Mutating an antibody Fv against an Acidimicrobiia thiamine-binding protein domain

The target, from a thiamine-binding protein domain-containing protein of an Acidimicrobiia bacterium: MGIVHIEFFVEPFSEGSPGPHVEAAIAAFEDLGIATDVGPFATTAAGEPERLAQAVAVMIRDATQAGATRIALRLERPGLEPPDAPARAGDE

The starting Fv, heavy and light chains: VH: QVQLLQSGAELVRPGASVTLSCKASGYSFTSSSLHWVKQTPVRGLDWIGAFNPFADFEASNQKVKGRAILTADKSSSTAYMELRSLTSEDSAVYYCTRFYRFWHRVVWGTGTTVTVSS VL: DVLMTQTPLSLPVSLGGQASISCRSSQSLQDRYRRYKIEWYLQKPGQSPKLLIYKASNLASGVPDRFSGSGSGTDFTLKISRVETEDLGVYYCFQSYLTILTFGGGTKLEIK

The site covered a target sheet, including H5, F9, T44, R74 and E76, and the loops around it. Heavy-chain CDR-H2 lay over target F9 and F41, while CDR-H3 reached from D37 to the acidic E81 and D84. The light chain met the target's D37–F41 loop and a neighbouring helix. Antibody residues are numbered sequentially along each chain.

All structures and outcomes were computed, and none was measured in an experiment. Each step mutated the best design so far, the parent, and was compared with it.

Step 1 combined heavy-chain F57R with light-chain L59R. F57 had rested against target F9, F13 and F41, while L59 had no lasting contact. The model rated the variant much less likely to bind and could not place it reliably. A charged side chain probably suited that aromatic cluster poorly, though L59R may have contributed.

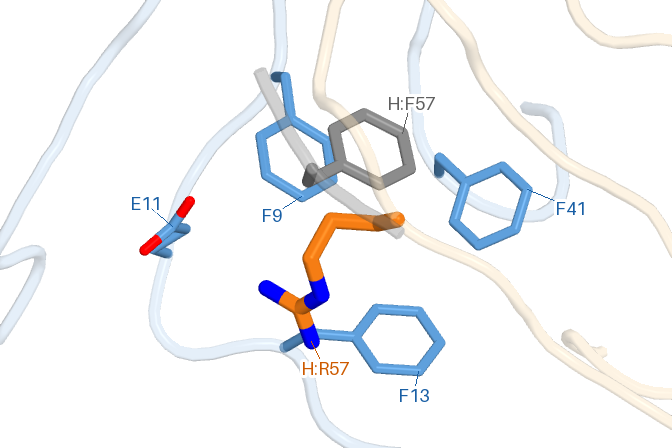
Heavy-chain F57R beside target F9, F13 and F41, with the old side chain gray, the new one orange and the target's residues blue. These views use one predicted model apiece and draw its polar contacts as dashes; only those that persist from model to model count as bonds in the text.

Step 2 made heavy-chain R105T and light-chain L59I, again at the non-contacting position. R105 had formed a salt bridge with target D84 and a hydrogen bond to the P82 backbone. The predicted likelihood of binding was about unchanged, and the parent stayed. Neither new residue held a contact, so the arginine's polar links seemed dispensable.

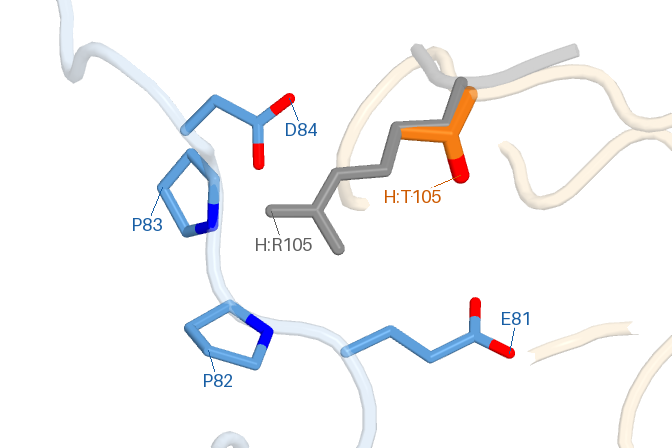
Heavy-chain R105T near target P82 and D84.

Step 3 introduced heavy-chain F54E and Y100R with light-chain S61H. F54 had lain across target F9 and A72–R74, Y100 had hydrogen-bonded to E76 and touched E81, and S61 had hydrogen-bonded to D84. By the model, binding became less likely, with no dependable pose. Although the new charges might have complemented target R74 and E76, losing the aromatic surfaces may have cost more.

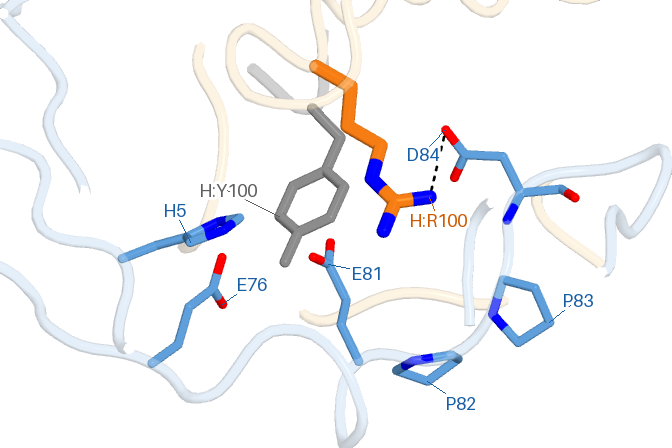
Heavy-chain Y100R near target E76 and E81.

In step 4, light-chain S96D accompanied T99I. S96 had only grazed target P40, and T99 had sat against P40 and F41. This variant was more likely to bind, by the model, and became the parent. I99 kept those contacts and reached target E15, with a backbone-to-backbone hydrogen bond to G16, while D96 stayed marginal. The larger nonpolar side chain plausibly filled the space between the target loops better, but neither mutation was tested alone.

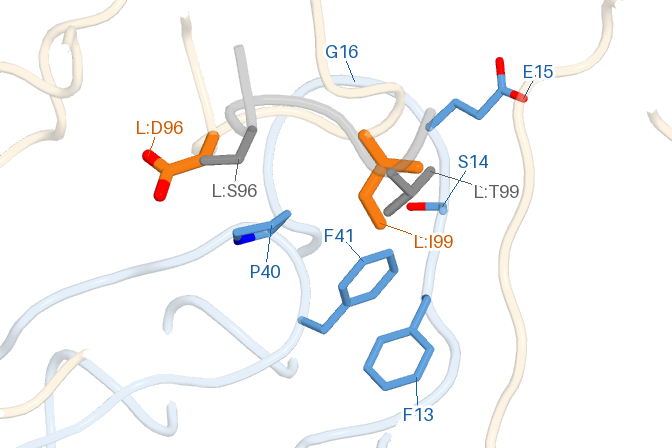
Light-chain T99I and S96D with target E15, G16, P40 and F41.

Step 5 made heavy-chain T30E, F57Y and F102S. T30 had a backbone hydrogen bond to target R74, F57 occupied the aromatic cluster, and F102 covered H5, I6, E7 and T44. Predicted binding became far less likely, and the pose was uncertain. Serine would leave much of that sheet surface bare, and tyrosine would bring a hydroxyl among the rings, but their effects could not be separated from that of T30E.

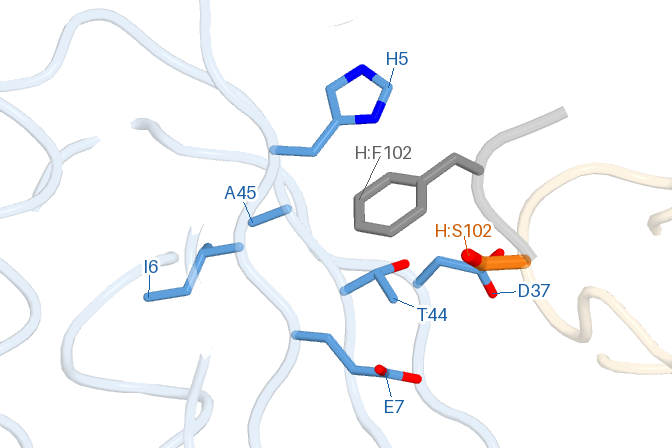
Heavy-chain F102S, laid onto the parent's pose, near target H5, E7 and T44.

Heavy-chain G26P joined light-chain Y97D and L101M in step 6. G26 had no stable contact, Y97 leaned on target V38, and L101 on P40. The model found no convincing complex and judged binding much less likely. Aspartate may have been unwelcome beside V38 and the acidic D37, or proline may have distorted CDR-H1.

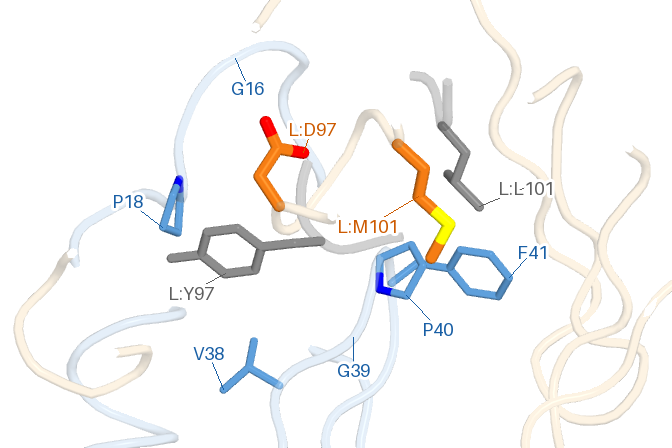
Light-chain Y97D and L101M beside target V38 and P40.

Step 7 tested heavy-chain S31W with light-chain K55N and I99W. The S31 backbone had bonded to target R74, K55 had brushed D37, and I99 had bridged E15, G16, P40 and F41. The modelled chance of binding fell sharply. No trustworthy pose emerged, so crowding by the tryptophans was only a possible explanation.

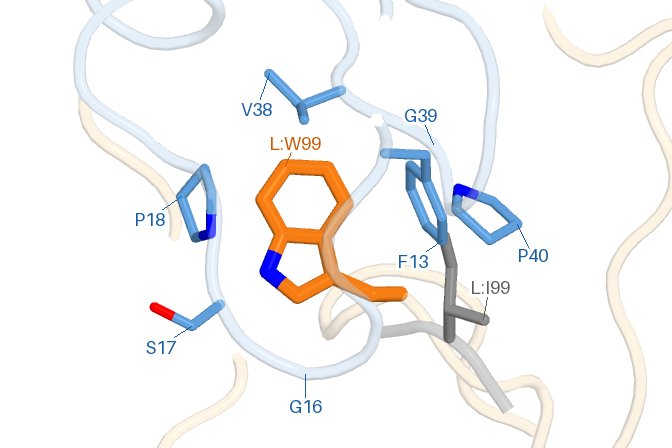
Light-chain I99W among target F13, G16 and P40.

Step 8 paired heavy-chain A59I with light-chain I100R. A59 had touched target F41, and I100 had touched E15. The result was much less likely to bind, by the model, and its placement was unreliable. Arginine beside a glutamate looked reasonable, but isoleucine may have been too bulky against F41. The earlier contacts did not settle the cause.

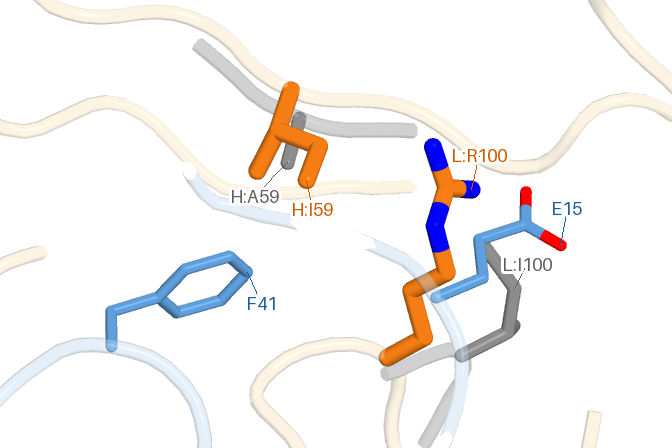
Light-chain I100R and heavy-chain A59I, laid onto the parent's pose, with target E15 and F41.

Step 9 made light-chain Y97L and the reversion I99T. Y97 had contacted target V38, and I99 had spanned the E15 and P40 loops. Binding was predicted to be far less likely, again without a settled pose. Both side chains shrank, possibly loosening CDR-L3. Y97 had now been replaced in two unsuccessful variants, though never by itself.

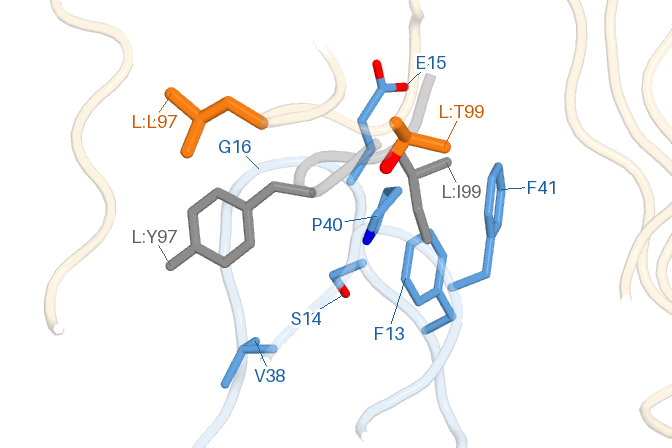
Light-chain I99T and Y97L near target E15, V38, P40 and F41.

Step 10 brought heavy-chain N52M together with light-chain D96N. N52 had contacted target F9, and D96 had skimmed G39 and P40. The model made this design much more likely to bind, and it was carried forward. M52 touched both F9 and F41, heavy-chain A50 gained F41, and heavy-chain F54 spread to target E7 and A42. N96 remained peripheral. A nonpolar residue probably suited the aromatic patch, and removing a negative charge near target D37 may also have helped.

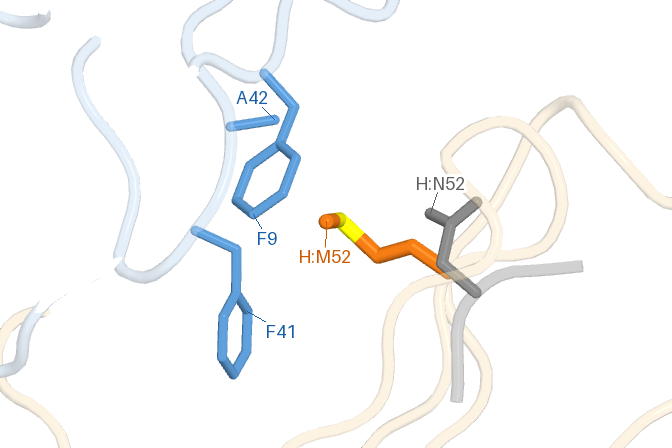
Heavy-chain N52M beside target F9, F41 and A42.

Step 11 combined heavy-chain D56G with the light-chain reversion N96D. D56 had only just reached target R70, and N96 had only just reached P40. The computed likelihood of binding dropped steeply. The Fv shifted, G56 made no regular contact, and the recent gains at heavy-chain A50 and F54 disappeared, although light-chain R35 found a salt bridge to target E30. The restored charge or a more flexible CDR-H2 could have been responsible.

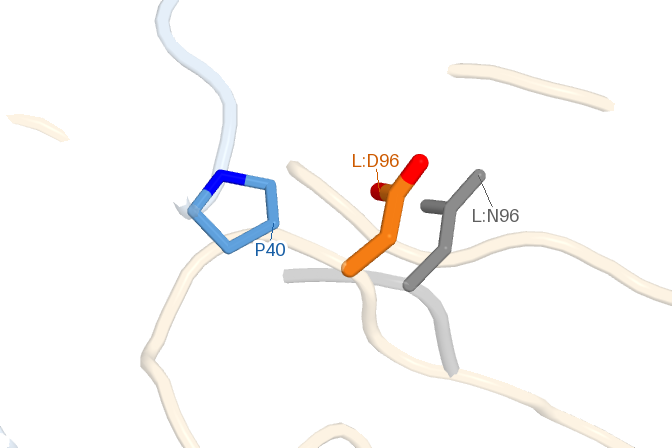
Light-chain N96D next to target P40.

Step 12 made heavy-chain S28T, at a position without steady contact, and F57S, in the cluster of target F9, F13 and F41. The variant was less likely to bind, by the model. T28 stayed out of the interface. S57 hydrogen-bonded to target E11 and R70 and still touched F13, but no longer F9 or F41. The new polar bonds apparently did not repay the lost ring packing, consistent with the other replacements of F57.

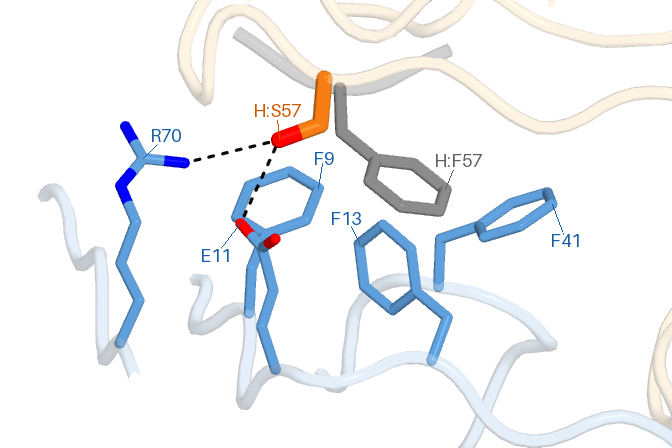
Heavy-chain F57S with target F9, E11, F13, F41 and R70.

Step 13 introduced heavy-chain M52I, R101H and F102I. M52 had touched target F9 and F41. R101 had a salt bridge to D37, hydrogen bonds to the D37 and A42 backbones, and contact with T44. F102 had covered H5, I6, T44 and E76. The model judged binding more likely, making this the parent. I52 kept F41, and I102 kept H5, T44 and E76. H101 gave up the salt bridge but retained the D37 backbone bond and nestled against D37, T43 and T44. Heavy-chain F54 also gained target F8, and light-chain I99 gained F13. The more compact side chains may together have allowed closer seating.

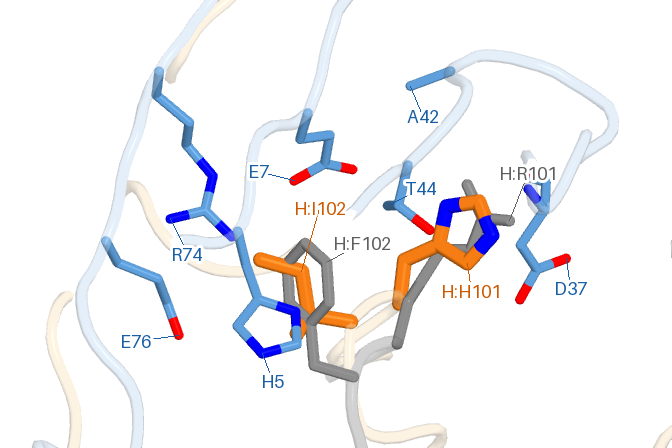
Heavy-chain R101H and F102I near target H5, D37, T44 and E76.

Step 14 paired heavy-chain H101Y with light-chain K37I. H101 had engaged target D37, T43 and T44, while K37 had a salt bridge to D37 and a hydrogen bond to the V38 backbone. By the model, the variant was far less likely to bind. The pose moved, leaving Y101 against target P40 and I37 hardly reaching V38. Losing both residues' hold on D37 was the likely cost, which a new bond to it from heavy-chain H104 did not offset.

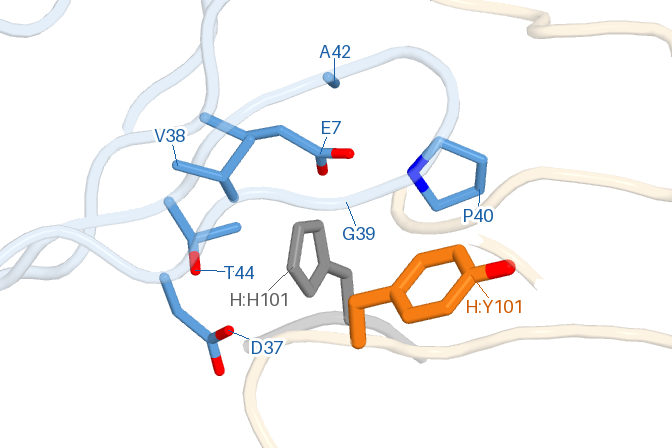
Heavy-chain H101Y near target D37, P40 and T44.

Step 15 made heavy-chain Y27E and W103Y with light-chain I99N. Y27 had grazed target E81, W103 had rested on H5 and P78, and I99 on F13, E15, P40 and F41. The predicted chance of binding fell a long way. E27 hardly touched target P83, and Y103 bonded to E76 and touched P82, while heavy-chain Y100 lost E76 and heavy-chain R98 lost its salt bridge to E81. N99 bonded to the target S14 backbone but let go of P40 and F41. Disrupted CDR-H3 contacts and reduced nonpolar packing probably both mattered.

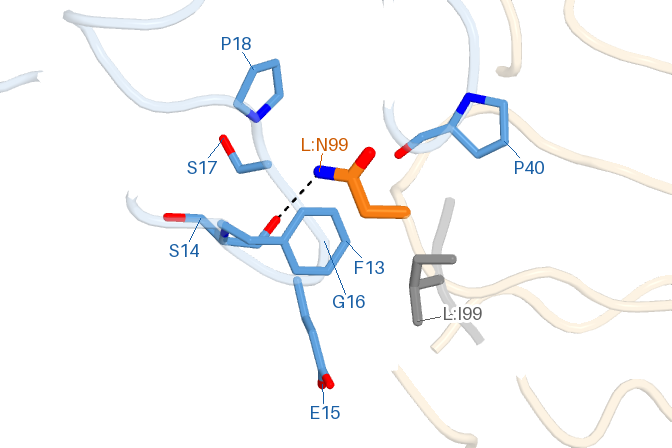
Light-chain I99N near target F13, S14, E15 and P40.

The best design was the one from step 13, with heavy-chain N52I, R101H and F102I and light-chain S96N and T99I relative to the start. It had a confidently predicted interface and was much more likely to bind than the starting Fv, by the model.

Its sequence: VH: QVQLLQSGAELVRPGASVTLSCKASGYSFTSSSLHWVKQTPVRGLDWIGAFIPFADFEASNQKVKGRAILTADKSSSTAYMELRSLTSEDSAVYYCTRFYHIWHRVVWGTGTTVTVSS VL: DVLMTQTPLSLPVSLGGQASISCRSSQSLQDRYRRYKIEWYLQKPGQSPKLLIYKASNLASGVPDRFSGSGSGTDFTLKISRVETEDLGVYYCFQNYLIILTFGGGTKLEIK

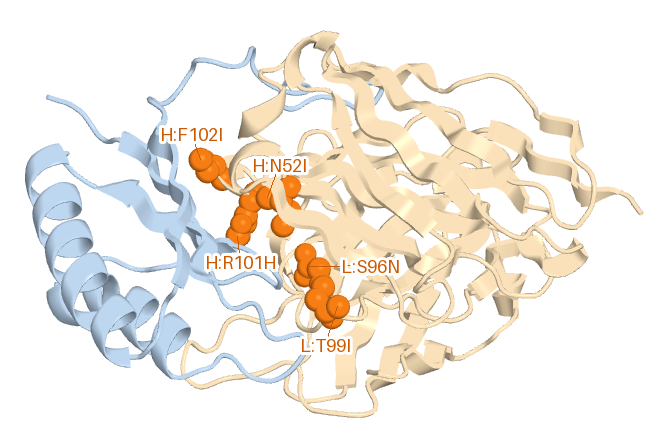
The final complex, with the target pale blue, the Fv pale orange and the side chains that differ from the start as orange spheres.

The predictions favored nonpolar packing around target F9, F13, P40 and F41. That meant phenylalanine at heavy-chain 54 and 57, methionine or isoleucine at heavy-chain 52, a small alanine at heavy-chain 59, and isoleucine at light-chain 99. On the sheet around target H5, T44 and E76, they favored heavy-chain Y100, I102 and W103. Target D37 was best served by heavy-chain H101 with light-chain K37, and a neutral asparagine was favored at light-chain 96. The salt bridge from heavy-chain R105 to target D84 appeared optional.

The model disfavored variants that swapped interface rings for charged or small polar residues, added bulk at close contacts, or replaced light-chain Y97, and new hydrogen bonds did not rescue lost packing. Every step changed more than one residue, so these preferences remain inferences from combined mutations.